# Nanobody mutations at the strand face of a DUF961 domain-containing protein

A tyrosine stood out on the β-strands of the target, a DUF961 domain-containing protein. With an isoleucine and a phenylalanine, it formed a nonpolar patch in a site rich in acidic residues.

Target sequence: MELKFVVPDMAETFGKLSYAGEGEILTEGYGRNTTVIGRSYHLYSSKQRADDIEVVVAAEAGEKDFDQDQPLKAVNPHLVAKGYEIENRGFTDYVLYVDDLVKE

Starting nanobody: QLQLVESGGGLVQAGGSMRLSCAASRNISGFSVGWHRQAPGKQRELVAKIRFRRTYYADSVKGRFTISRDNTKNTVYLQMNSLKVEDTAVYYCAALRLSTMRWYWGQGTQVTVSS

Numbering is sequential along each chain, and residues belong to the nanobody unless assigned to the target. Initially, L96, L98 and M101 of CDR3 gathered around that tyrosine, target Y84, while K49 and R51 of CDR2 paired with target D93.

All structures and binding effects came from calculation, not experiment. Each design was built on and compared with the working design, the best so far, which only an improvement could replace.

## R51I

R51I, in CDR2, was predicted to impair binding. The arginine had formed a salt bridge with target D93 and a hydrogen bond to the target Y94 backbone. Isoleucine's side chain can make neither, a likely explanation, although the variant could not be placed reliably.

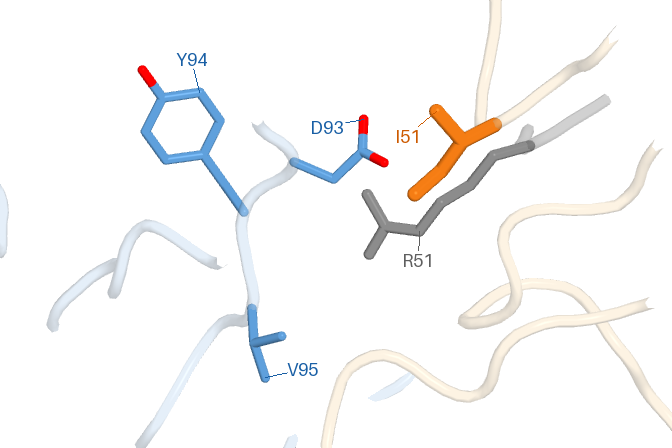
R51I near target D93, Y94 and V95, with the old side chain gray, the new one orange and target residues blue. Here and below, any dashes link polar atoms that lie close in one sampled model; a bond that most other predictions lack is treated as absent in the text.

## S32Y

With S32Y in CDR1, predicted affinity fell. Serine had only grazed target Y84 and I86. No dependable binding geometry emerged for tyrosine, so crowding by its ring remained a conjecture.

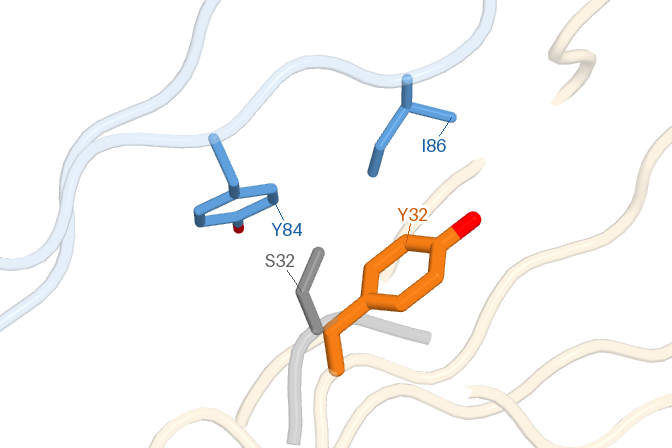
S32Y beside target Y84 and I86.

## T100V

The CDR3 mutation T100V was predicted to be harmless. Threonine had brushed target L26, and valine found no lasting partner, suggesting a peripheral position.

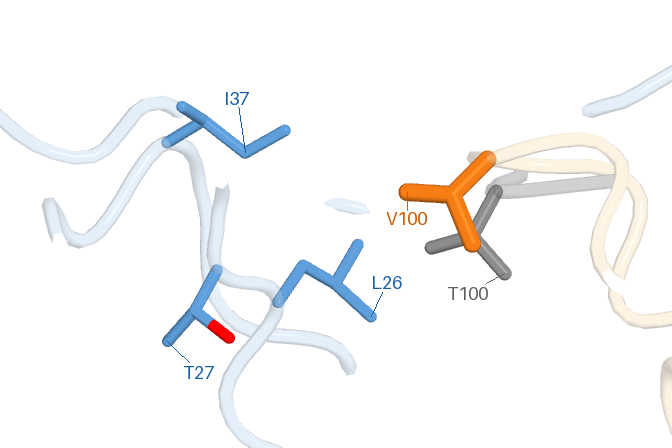
T100V with target L26, T27 and I37.

## G30R and L98R

Together, G30R and L98R were predicted to destabilize the complex. G30 in CDR1 had scarcely reached target E54, whereas L98 had rested against target Y84 and D93. Two long, charged side chains may have fitted poorly, but the modelled arrangement was uncertain and neither mutation was tested alone.

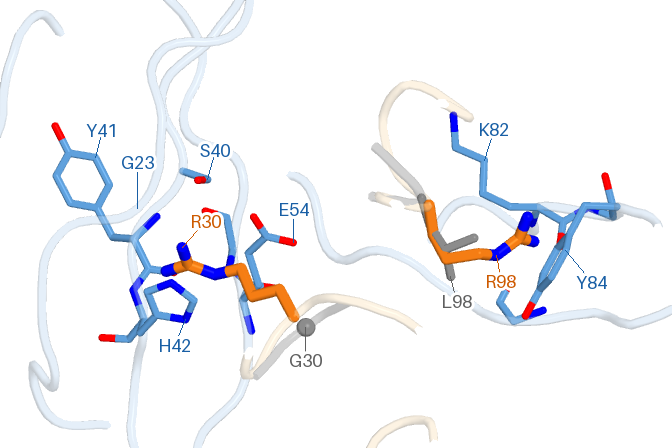
G30R and L98R laid onto the earlier pose, near target H42, E54, Y84 and D93.

## S32V

Predicted affinity rose with S32V, which entered the working design. Valine settled against target Y84, which serine had hardly reached. Meanwhile, K49 gained a hydrogen bond to that tyrosine, and R54 replaced K49 in a salt bridge to target D93. Considering S32Y, the space probably suited a compact nonpolar group.

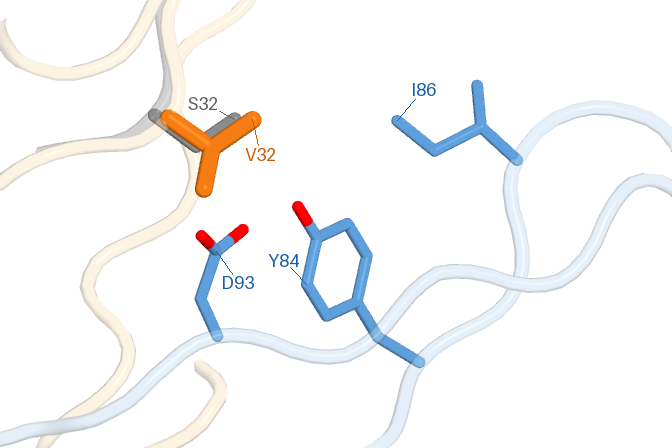
S32V beside target Y84, I86 and D93.

## S29I

S29I, in CDR1, was predicted to be harmful. Serine's hydrogen bond to the backbone of target D52 gave way to simple packing against that residue, apparently a poor exchange in polar surroundings.

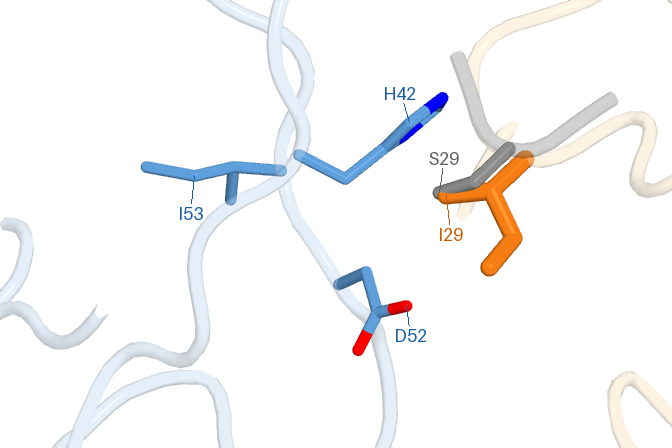
S29I near target H42, D52 and I53.

## S29R and R97N

Combining S29R with R97N left predicted affinity about level. R29 lay against target H42 and paired with target D52. In CDR3, N97 gave up arginine's salt bridges to target E24 and E54 and its hydrogen bond to target S40. Gain and loss may have cancelled.

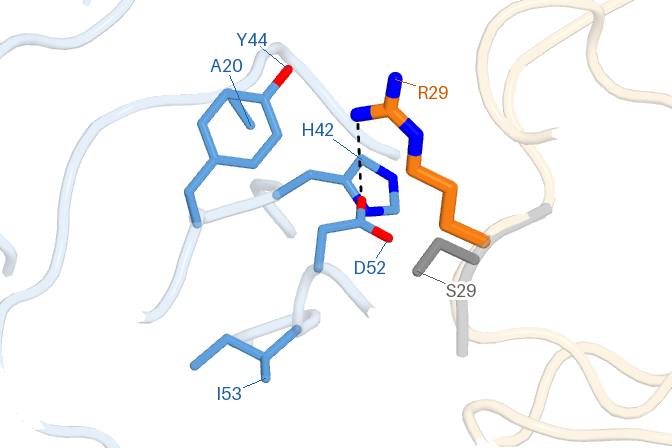
S29R with target H42, Y44 and D52.

## R54K and R97Q

R54K with R97Q was predicted to improve binding greatly, and both were carried forward. Yet K54 in CDR2 lost the salt bridge to target D93, and Q97 kept none of arginine's steady contacts. The nanobody shifted, letting R26 and N27 in CDR1 hydrogen-bond to the target backbone at T27 and I25, respectively. The local losses did not explain the gain, and neither mutation could be credited separately.

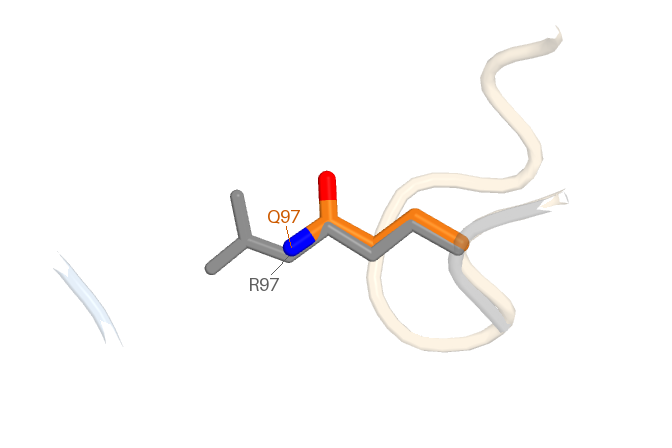
R97Q, with the old binder laid onto the new pose and no target residue close enough to draw.

## R53Y and Y56E

Predicted affinity fell when R53Y and Y56E were combined in CDR2. Y53 exchanged arginine's links to target H42 and D52 for contacts with target R49 and A50. E56 made a salt bridge to target R89 in place of tyrosine's hydrogen bond and packing. The pose also moved, leaving the cause unresolved.

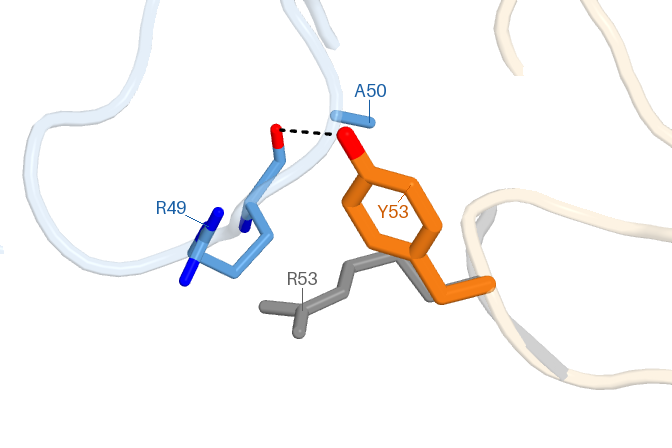
R53Y near target R49 and A50, with the old binder laid onto the new pose.

## N27G

N27G was predicted to destabilize the complex severely. Asparagine had bonded to the target I25 backbone and leaned on target T27. Glycine held neither, and neighbouring R26 lost its contacts with target T27 and Y30 as the nanobody moved. Added loop flexibility may have contributed.

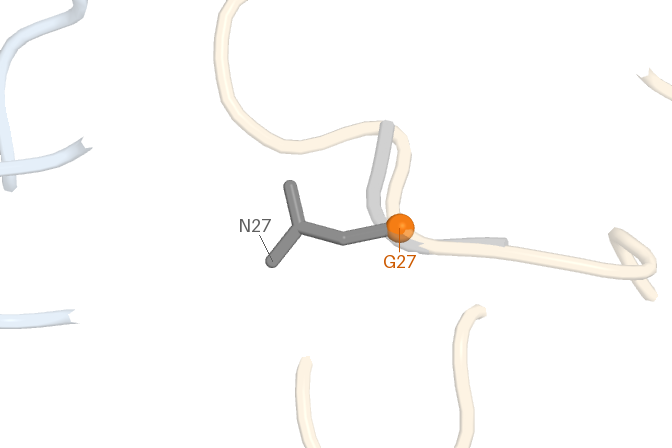
N27G, with the old binder laid onto the new pose and no target residue within drawing range.

## S99L

S99L, in CDR3, was predicted to be helpful and joined the working design. Serine had lacked a steady partner, but leucine reached target L26, V56 and V95, along with target E24 and E54. Burial of this second nonpolar patch probably supplied the benefit. The pose shifted again, bringing R51 to target E54 and releasing N27 from the target backbone.

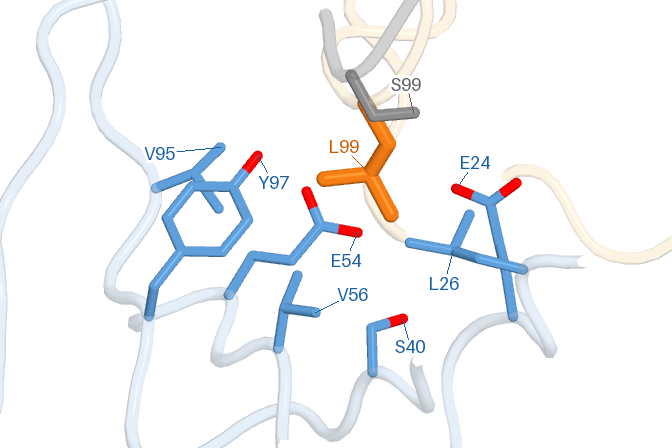
S99L among target E24, L26, E54, V56 and V95, with the old binder laid onto the new pose.

## R51K

R51K lowered predicted affinity. Arginine had bridged target E54 and D93 while bonding to the target Y94 backbone. Lysine still touched target D93 but paired with target D52 instead. Charge alone seemed insufficient without arginine's broad guanidinium group, which can engage several acceptors at once.

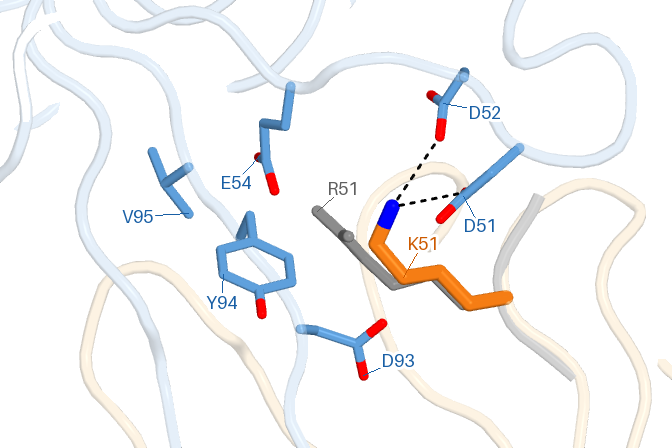
R51K with target D52, E54, D93 and Y94.

## L98Q

Predicted affinity fell sharply with L98Q. Leucine had nestled against target K82, Y84 and D93, whereas glutamine kept only the last, adding a hydrogen bond. That bond apparently could not repay the lost nonpolar contact with the tyrosine ring and lysine chain.

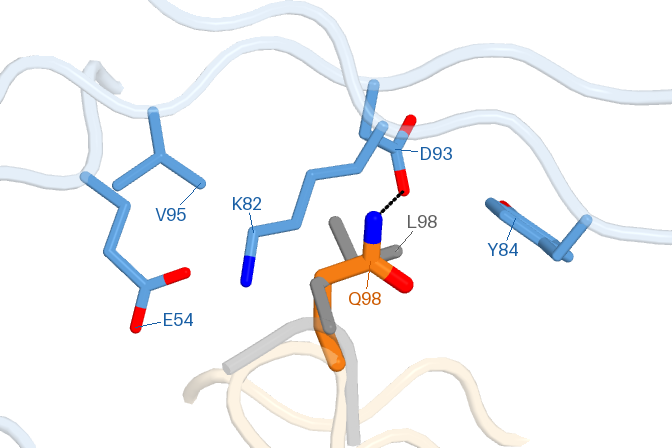
L98Q beside target K82, Y84 and D93.

## N27I

N27I made little difference to predicted binding. By now asparagine only skimmed target E22 and G23, and isoleucine likewise skimmed the latter. The contrast with N27G could reflect the changed pose or glycine's particular flexibility.

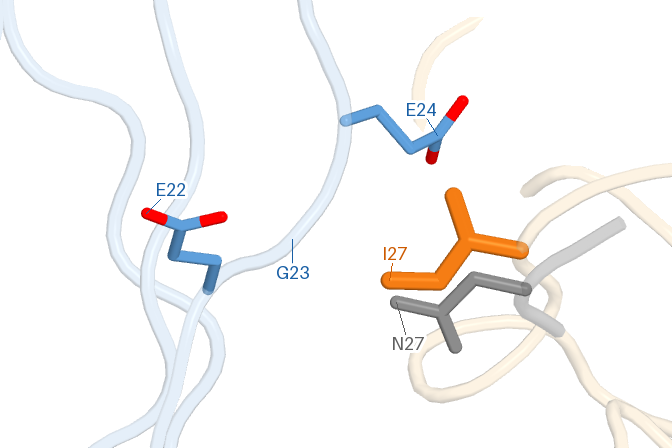
N27I near target E22, G23 and E24.

## R51K and F52K

The CDR2 pair R51K and F52K was predicted to be very harmful. K51 again lacked arginine's polar network. K52 traded phenylalanine's packing against target H42, D52 and E54 for contact with target D51 and a bond to the target D52 backbone. Since R51K alone had cost less, F52K probably added to the damage in this setting.

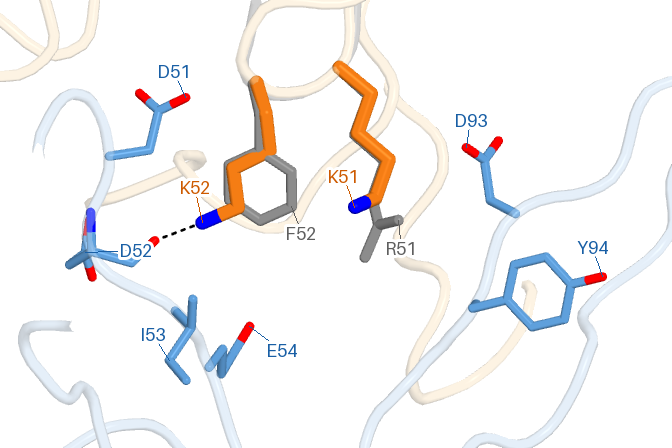
R51K and F52K near target D51, D52, E54 and D93, with the old binder laid onto the new pose.

## R53M

R53M was predicted to be harmless. Methionine preserved contact with target A50 but lost the salt bridge to target D52 and the bond to the target R49 backbone. Those polar links seemingly offered little net benefit.

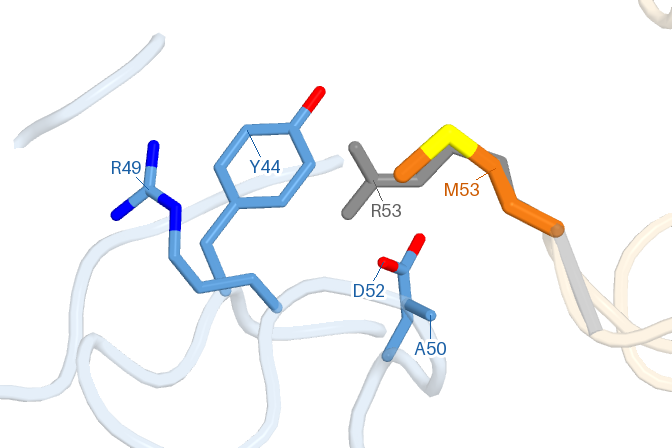
R53M with target R49, A50 and D52.

## F31R

In CDR1, F31R was predicted to impair binding. Phenylalanine had lain against target E24, while arginine formed salt bridges with target E24 and E54. However, R51 lost its own bridge to that second glutamate, and F52 left target H42 and D52. The new charge may have competed with an established network.

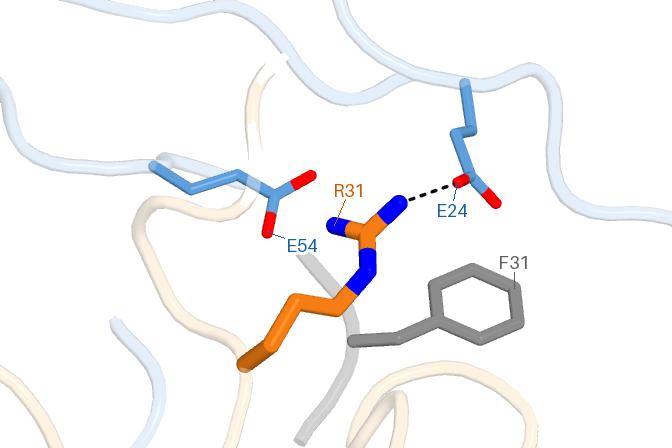
F31R beside target E24 and E54.

## F52L

Predicted affinity held roughly steady with F52L. Leucine retained the packing against target H42 and D52, though not target E54, suggesting that nonpolar bulk mattered more than aromaticity.

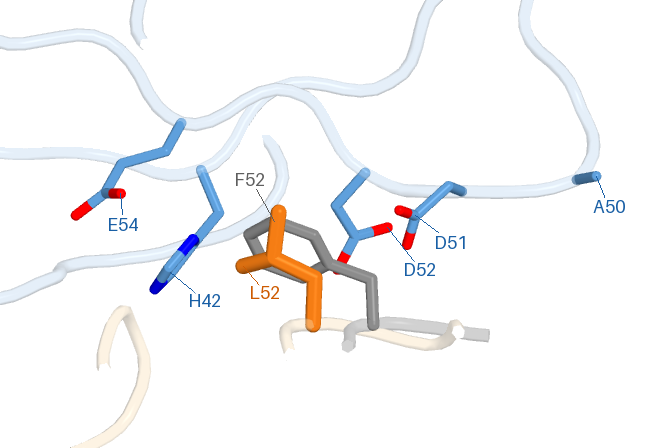
F52L near target H42, D52 and E54.

## S32V, R54K, R97Q and S99L together

The best design overall carried S32V, R54K, R97Q and S99L. Its predicted binding was far better than that of the starting nanobody, and its interface was modelled with confidence.

Final sequence: QLQLVESGGGLVQAGGSMRLSCAASRNISGFVVGWHRQAPGKQRELVAKIRFRKTYYADSVKGRFTISRDNTKNTVYLQMNSLKVEDTAVYYCAALQLLTMRWYWGQGTQVTVSS

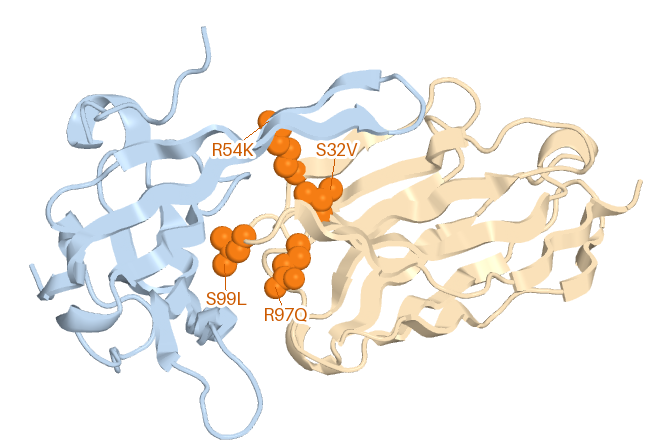
The final complex, with the target pale blue, the binder pale orange and side chains differing from the start as orange spheres.

## What the predictions favored

The predictions favored nonpolar cover for two patches. V32, L96 and L98 surrounded target Y84, with framework L46 on target I86 and F91, while L99 covered target L26, V56 and V95. Among the target's acidic residues, they favored arginine at position 51, supported by phenylalanine or leucine at 52 and phenylalanine at 31. K54 and Q97 were preferred as a pair, while positions 53 and 100 tolerated methionine and valine, respectively.

They disfavored tyrosine at 32, glutamine at 98, isoleucine at 29, glycine at 27 and either tested replacement of R51. Despite the target's acidity, extra salt bridges did not reliably raise predicted affinity, and well-fitted nonpolar side chains around the R51 network were the better choice.